Target, a bacterial glycosyltransferase: MDEKKILLGIFAKEPLPGKVKTRLTPPLSATQAAELYRLSLKETVEALSGGSFSPVIFYAGDPEYFRTAFPQVPLVSQGPGDLGMRLSRALGALLGAGEGAALVGSDSPDLPATLVKEALSALSRAEVVTIPARDGGYVLIGERRHHPELFRQIPWSTAAVLSETRARAEACGLSYLEVGAWEDIDDRPSLERFLRRSPDSATARFAAPILAGAAEGRPVIRGEGGAAADRPGG

Starting design, an 84-residue minibinder: MSSKKKESKEDNEIFTEVFEVVLDYIDKIEDTDDKDEKKKAAKEAMKALKKLYKRLEKKGKNPRLKKFIEAKLKELADQLKELE

Structure prediction before any mutation:
Amino acid sequence: MDEKKILLGIFAKEPLPGKVKTRLTPPLSATQAAELYRLSLKETVEALSGGSFSPVIFYAGDPEYFRTAFPQVPLVSQGPGDLGMRLSRALGALLGAGEGAALVGSDSPDLPATLVKEALSALSRAEVVTIPARDGGYVLIGERRHHPELFRQIPWSTAAVLSETRARAEACGLSYLEVGAWEDIDDRPSLERFLRRSPDSATARFAAPILAGAAEGRPVIRGEGGAAADRPGG
Amino acid sequence: MSSKKKESKEDNEIFTEVFEVVLDYIDKIEDTDDKDEKKKAAKEAMKALKKLYKRLEKKGKNPRLKKFIEAKLKELADQLKELE
């Protein structure tokens, strides 16, 4: 079989107001932050659904949302536990047919597919591969064989995630490569950098007017939205 | 639309079921050190995967999904041997 594809798990949440991108409220409303994330997820899945990839969405939230939004992509629950347990479970499930597997987030709508392909190709040379994130984590982690140790007792949500992962790979005698680097949209500064680097993305086009209003000193009040879903309904 | 779209949806459902079987197995073996419980979990997972494999064969060809199920069956068989 010459047409091998590496399975690529995309970690995603249901884009609910108040449950995603809360560090962007303000200047976004909860509804706007959820829509920004929804667009980021959509662009991520579209970019990684090309011929070189076999995406699987690992979701948190209502599976019916994901079935409706992404009917052509297999869906798997992330399951219970902390992030490390969920990442380890997902990689253990994806690894099988000998080439390796990787997990990627959905917070970088402009993560280049060529960078992801480069990282996956690096699994021919290393047991563990990451694409480092600016905040001290990673936007992608791949394995050739499963090593649950890489995910235990990691200080998730800190700047030490990448360095701890690297140290554990080295302590276990695993070859380890970092490929490129990228930056997620997590807060206002990272969103502003995203707008400059990828102004034509759907996510950027949605967010840019909102930030322009905030930069002119007009207060951005939580719950102020451009969409019809601004109000809670019964 | 075309039969290709319907087949892709059914293949995705089988992919999902395969992952659910594998994840259930992983969860069960992580919750115990009991050798007999691990054997039971492996046998249950193998039985479920064989059923999905037969379902896939009846629907035609998806060689990648077939190879994936075969690889998982081999992993489970090897783990069962180590427990016996």

The site lay where the target's strand residues Leu7, Val56 and Val76 met a helix bearing Arg89, Ala93 and Leu94, with loops around the edges. The binder faced it with its first and third helices. From the first, Phe19 sat among the target's hydrophobic side chains and Asp27 formed a salt bridge with target Arg89. From the third, Lys72 hydrogen-bonded to the backbone at the end of the target's helix.

Every structure and every effect on binding described here came from computation, not experiment. Each step tested one or more swaps in the binder against the reference, the best design up to that point.

## Step 1: Leu23→His + Lys67→Trp + Lys72→Arg

Binder Leu23 rested against the target's Arg89 and Ala93, Lys67 had no stable partner, and Lys72 bonded to the backbone of target Gly92, Ala93 and Leu95. The combination was predicted to be severely damaging, and the starting design remained the reference. The variant could not be placed reliably on the target. A polar ring at 23 or a reshaped cation at 72 may have fitted poorly, but the swaps could not be separated.

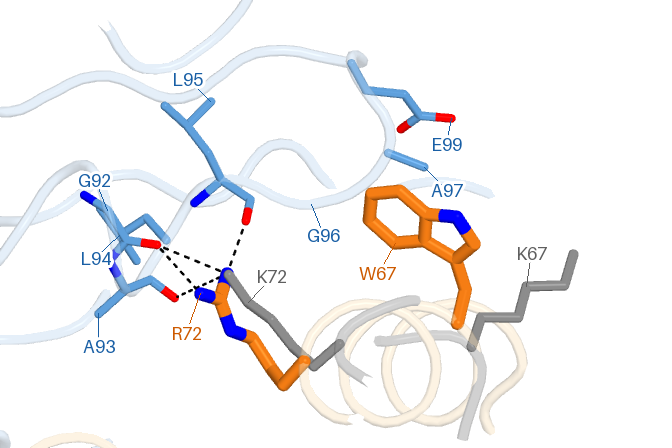
Lys72→Arg and Lys67→Trp near target Gly92 through Ala97, with old side chains in gray, new ones in orange and target residues in blue. Throughout, dashed lines are the polar contacts of just the one model drawn; the description keeps to bonds found in a majority of the models.

## Step 2: Phe19→Glu + Arg64→Asp + Phe68→His

Phe19 touched the target's Val56, Val76, Ala93 and Leu94. Arg64 lay along target Lys5 and bonded to Ser54, while Phe68 met target Leu7, Leu94 and Gly96. Predicted binding was far weaker, and the swaps were dropped. No dependable binding position emerged. Polar groups had replaced two phenyl rings facing hydrophobic surface, a plausible cause because burying such groups costs them their water.

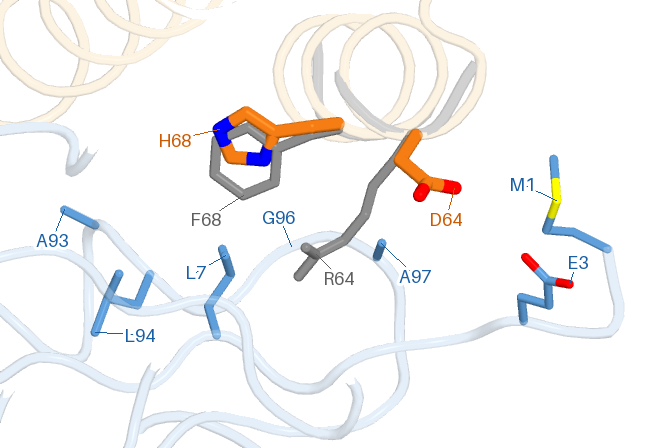
Phe68→His and Arg64→Asp near target Glu3, Leu7 and Leu94, with the variant laid onto the reference's pose.

## Step 3: Phe19→Lys + Arg64→Glu + Glu75→Ser

Phe19 and Arg64 had the contacts just described, and binder Glu75 only grazed target Leu95. This set was predicted to be highly damaging and was discarded. The binder's placement was again uncertain. Both charges had now fared badly at 19, suggesting a need for a nonpolar residue, although each had come with other swaps.

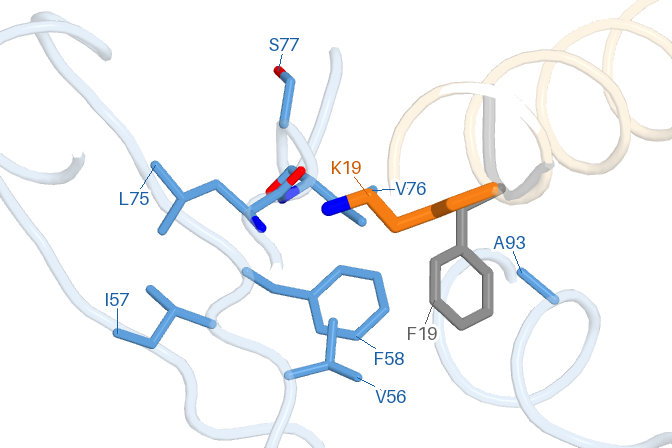
Phe19→Lys near target Val56, Phe58, Val76 and Ala93, with the variant laid onto the reference's pose.

## Step 4: Leu23→Met + Asp27→Tyr + Leu52→Ile

Leu23 lay against the target's Arg89 and Ala93, Asp27 paired with that same arginine, and Leu52, in the binder's second helix, made no lasting target contact. Predicted binding was stronger, and this variant became the reference.

Met23 reached target Val76 as well as Arg89. Tyr27 gave up the salt bridge but spread over target Gly79, Pro80 and Arg89, while Ile52 stayed out of the interface. Broader coverage may have outweighed the lost ion pair, though no single swap could take the credit.

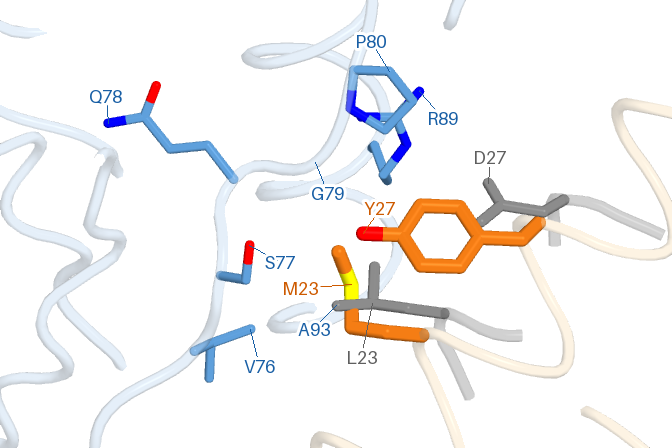
Leu23→Met and Asp27→Tyr beside target Val76, Gly79, Pro80 and Arg89.

## Step 5: Asn12→Phe

Binder Asn12 hydrogen-bonded to the backbone of target Gln72 and touched that residue, Val73 and Pro74. The swap was predicted to be very damaging and was not kept. Phe12 met the same loop residues without the hydrogen bond, and farther along the helix Tyr27 lost contact with target Arg89. The rigid ring may have nudged the helix out of position.

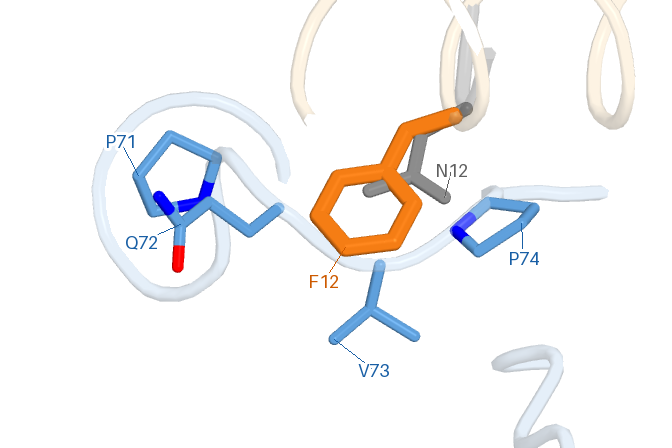
Asn12→Phe against the target loop from Pro71 to Pro74.

## Step 6: Lys72→Glu

Binder Lys72 donated hydrogen bonds to the backbone of target Gly92, Ala93 and Leu95. With glutamate there, predicted binding was much weaker, so lysine stayed. The variant had no trustworthy placement. The end of a helix exposes carbonyl oxygens that suit an ammonium group, and a carboxylate would probably have been repelled by them.

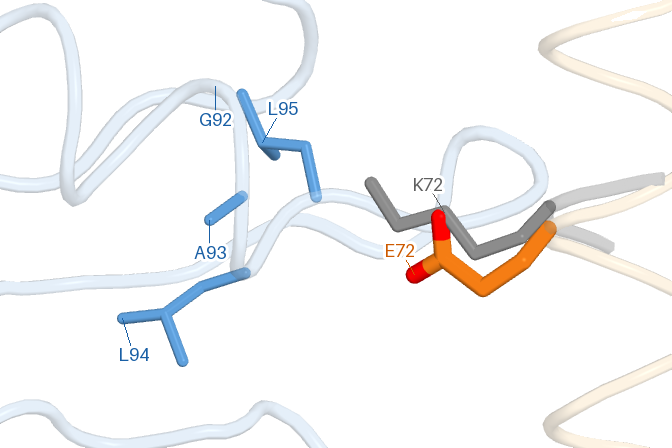
Lys72→Glu near target Gly92 through Leu95, with the variant laid onto the reference's pose.

## Step 7: Phe19→His

Phe19 occupied the patch formed by the target's Val56, Val76, Ala93 and Leu94. Histidine alone was predicted to be severely damaging, and the reference stood. The modelled complex was too uncertain to yield contacts. Histidine kept an aromatic ring but added polar nitrogens, so the patch probably depended on hydrophobicity more than on ring shape.

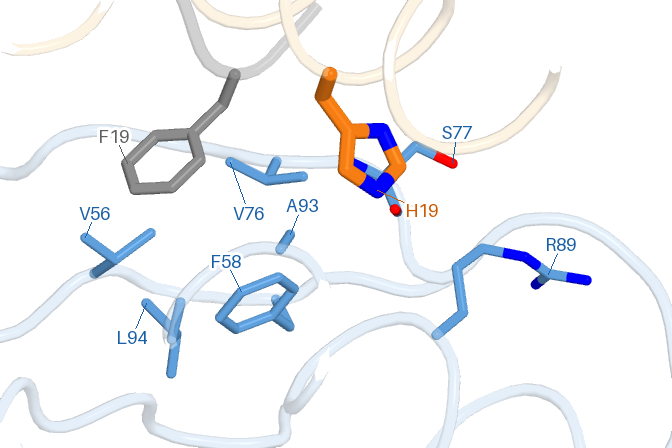
Phe19→His near target Val56, Val76, Ala93 and Leu94.

## Step 8: Ile26→Phe

Binder Ile26 leaned on the target's helix at Arg89 and Ala93. This swap was predicted to be advantageous and was carried into the new reference. Phe26 covered target Arg89 and Gly92 and reached His146, while binder Glu30 came into contact with Arg89. Glycine leaves a flat spot on a helix, and a broad ring probably covered it better than a branched side chain did.

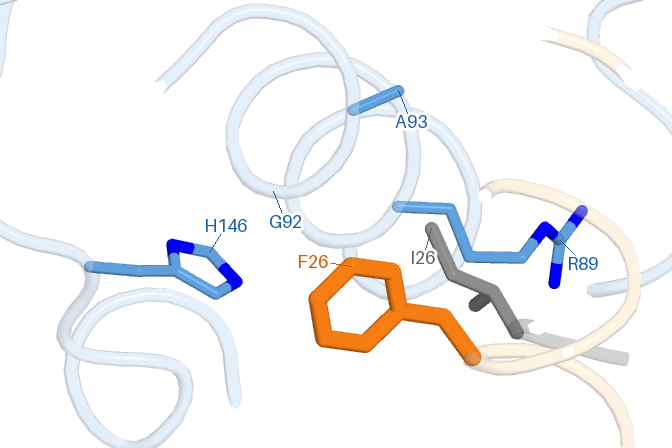
Ile26→Phe beside target Arg89, Gly92, Ala93 and His146.

## Step 9: Asn12→Met

Asn12 still bonded to the backbone of target Gln72 and touched Pro74. Methionine was predicted to be tolerated, with no clear gain, so asparagine was retained. Met12 lay along the target loop from Pro71 to Pro74 without that bond, and binder Thr16 lost its own bond to the backbone of target Leu75.

The hydrogen bond at 12 thus appeared dispensable. Phenylalanine's cost in step 5 more likely came from its shape, since a flexible chain could adapt to the loop.

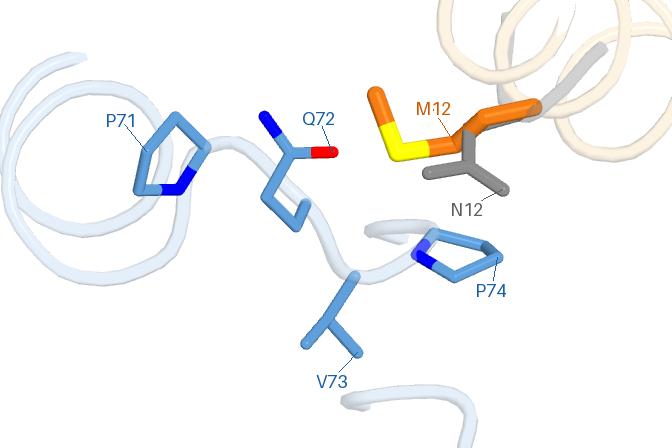
Asn12→Met alongside target Pro71, Gln72, Val73 and Pro74.

## Step 10: Phe15→Tyr

Binder Phe15 rested on target Pro74. Predicted binding was essentially unchanged, and the swap was not adopted. Tyr15 only brushed the proline, while binder Phe68 picked up target Leu95. The added hydroxyl apparently found no useful partner.

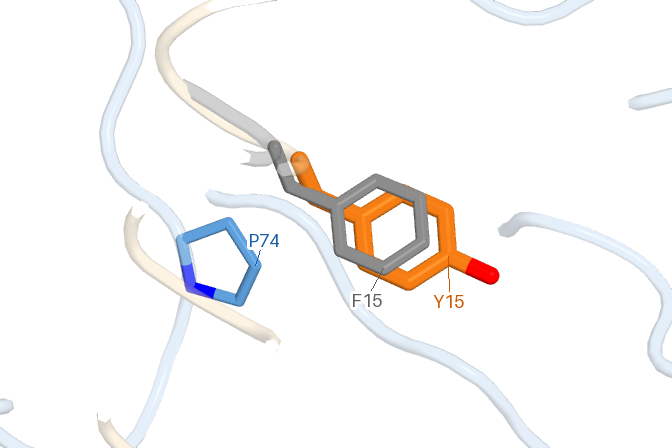
Phe15→Tyr next to target Pro74.

## Step 11: Lys72→Glu

The charge reversal was repeated in the reference that now carried Phe26, where Lys72 still bonded to the backbone of target Gly92, Ala93 and Leu95. Once more it was predicted to be highly damaging and was rejected. No reliable complex resulted, suggesting that the gain at 26 could not compensate for an acid facing backbone oxygens.

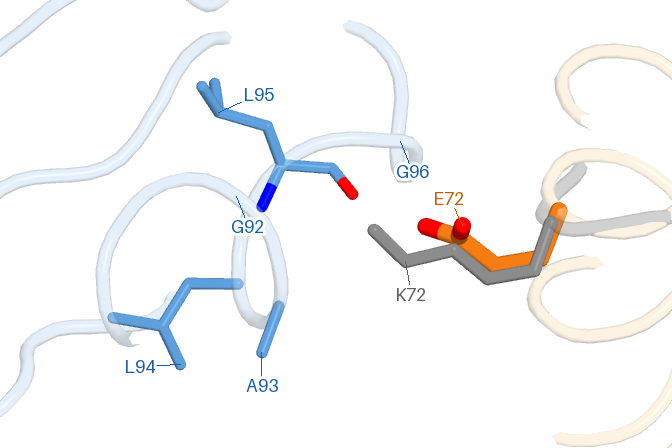
Lys72→Glu near target Gly92 through Gly96, with the variant laid onto the reference's pose.

## Step 12: Phe19→Leu

In this reference, Phe19 touched the target's Leu7, Val56, Val76, Ala93 and Leu94. Leucine gave stronger predicted binding, and the variant took over as the reference.

Leu19 kept those partners except Leu7. Binder Phe15 now reached target Leu7 and Val56, and Arg64 reached target Met1, although Thr16 lost its bond to target Leu75. Unlike the polar residues tried at 19, leucine preserved the hydrophobic surface, and its smaller size probably let its neighbors settle closer.

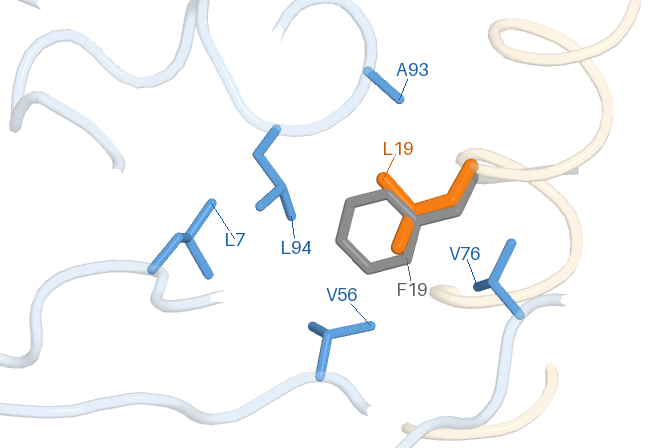
Phe19→Leu among target Leu7, Val56, Val76, Ala93 and Leu94.

## Step 13: Phe15→Gln + Leu19→Phe + Leu65→Phe

Phe15 now spanned the target's Met1, Leu7, Val56 and Pro74, Leu19 filled the hydrophobic patch, and Leu65 touched target Met1. Together the swaps were predicted to be damaging, and none was kept.

Gln15 held only Pro74, Phe19 regained Leu7, and Phe65 made no steady contact. Binder Thr16 recovered its bond and Phe68 touched target Leu95, but Lys72 lost its bond to target Ala93. Undoing step 12 could have accounted for the decline, leaving the cost of the other swaps unknown.

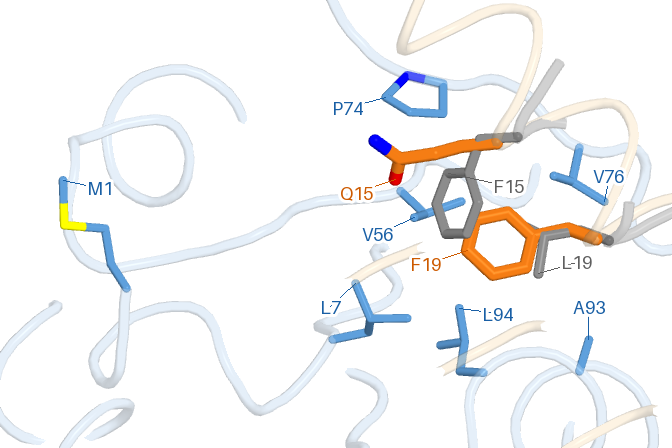
Leu19→Phe and Phe15→Gln near target Met1, Leu7, Val56, Pro74 and Val76.

## Step 14: Glu20→Arg + Leu65→Glu + Glu75→Arg

Binder Glu20 skimmed the target's Leu75 and Val76, Leu65 touched target Met1, and binder Glu75 lay at the fringe of target Leu95 and Gly96. Predicted binding fell sharply, and the reference was kept.

Arg20 gained a hydrogen bond to the backbone of target Leu75, but Glu65 and Arg75 had no stable partners, and binder Arg64 lost Met1. These modest changes did not explain so large a drop. An acid at 65 might have disturbed the binder's own helix packing.

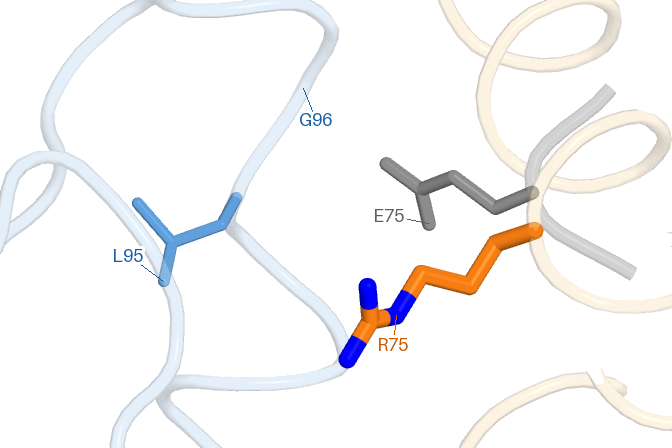
Glu75→Arg near target Leu95 and Gly96.

## Step 15: Met23→Arg + Glu30→Asp + Arg64→Lys

Met23 nestled among the target's Phe58, Val76, Gln78, Arg89 and Ala93. Glu30 touched target Met85 and formed a salt bridge with Arg89. Arg64 ran along target Met1 to Glu3, bonded to the backbone of Asp2 and Lys5, and paired with Glu99. The variant's predicted binding was weaker, and it was set aside.

Arg23 kept only Val76 and added a bond to the backbone of target Ser77. Asp30 retained the salt bridge but lost Met85, and Lys64 had no steady partner. Reduced packing at 23, with a cation placed near target Arg89, was one plausible cause among these.

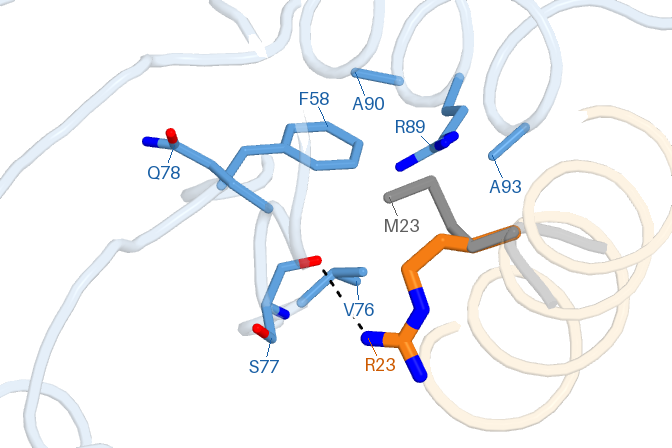
Met23→Arg near target Phe58, Val76, Ser77, Gln78 and Arg89.

## Step 16: Asn12→Tyr + Met23→Tyr + Phe68→Trp

Asn12 bonded to target Gln72 and touched Pro74, Met23 sat between the target's strands and helix, and Phe68 rested on target Leu94. The trio was predicted to be very damaging and went no further.

Tyr12 kept only Pro74. Tyr23 retained methionine's partners, added target Ala90 and bonded to the backbone of Gln78. Trp68 added target Leu7 and a backbone bond to Leu94, and binder Ala71 met target Gly96. A richer set of contacts therefore did not ensure a better prediction. The ring at 12 was a suspect, given step 5, but crowding at 23 or 68 was also possible.

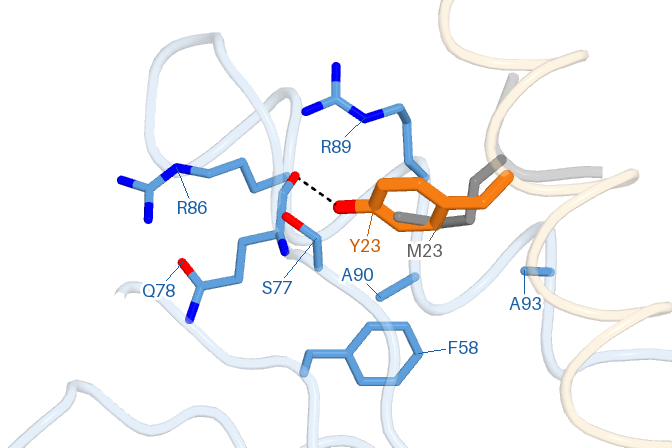
Met23→Tyr among target Phe58, Gln78, Arg89, Ala90 and Ala93.

## Step 17: Arg64→Ala

Binder Arg64 made hydrogen bonds and close contacts with the target's N-terminal residues, plus a salt bridge to Glu99. Trimming it to alanine was predicted to be tolerated, and the reference did not change. Ala64 touched only target Glu3.

The arginine's network apparently contributed little, perhaps because it involved a mobile, water-exposed chain end. This also made the lost contacts at 64 an unlikely explanation for step 15.

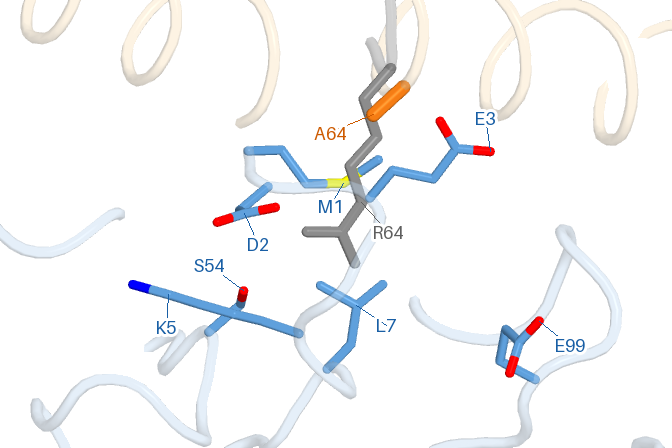
Arg64→Ala near target Met1, Asp2, Glu3, Lys5 and Glu99.

## Step 18: Lys47→Ala

Lys47, in the binder's second helix, had no regular contact with the target. Predicted binding stayed about level, so the swap was not carried forward. Ala47 made no contact either, as expected for a position away from the interface.

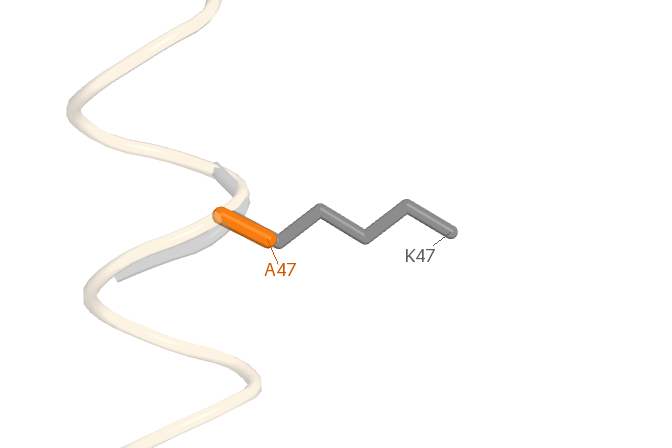
Lys47→Ala, with no target residue close enough to be drawn.

## The resulting design

The best design overall was the reference from step 12: MSSKKKESKEDNEIFTEVLEVVMDYFYKIEDTDDKDEKKKAAKEAMKALKKIYKRLEKKGKNPRLKKFIEAKLKELADQLKELE

It carried Phe19→Leu + Leu23→Met + Ile26→Phe + Asp27→Tyr + Leu52→Ile. Its predicted binding was far stronger than that of the starting design, and its interface was modelled with confidence.

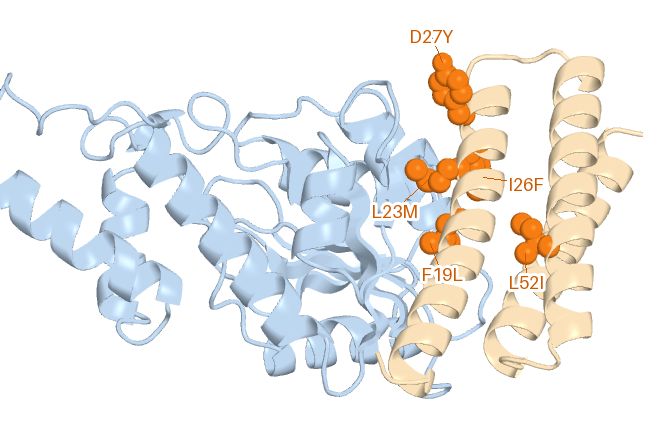
The whole final complex, with the target in pale blue, the binder in pale orange and side chains that differ from the start as orange spheres.

## What the predictions favored

The predictions favored a hydrophobic stripe along the binder's first helix. Position 19, over the target's Val56, Val76, Ala93 and Leu94, did best with leucine, flanked by phenylalanine at 15 and methionine at 23. An aromatic ring at 26 suited the surface around target Gly92, with Tyr27 and Glu30 also gathered around target Arg89. Met23 and Tyr27 were supported only as part of a group.

On the third helix, the predictions favored keeping Lys72 against the backbone at the end of the target's helix. Phe68 remained on target Leu94 but was never varied alone. Arg64 was dispensable despite its many contacts, as was the distant Lys47, and position 12 accepted asparagine or flexible methionine.

The features to avoid, by these predictions, were polar or charged side chains at 19, an acid at 72 and a bulky ring at 12.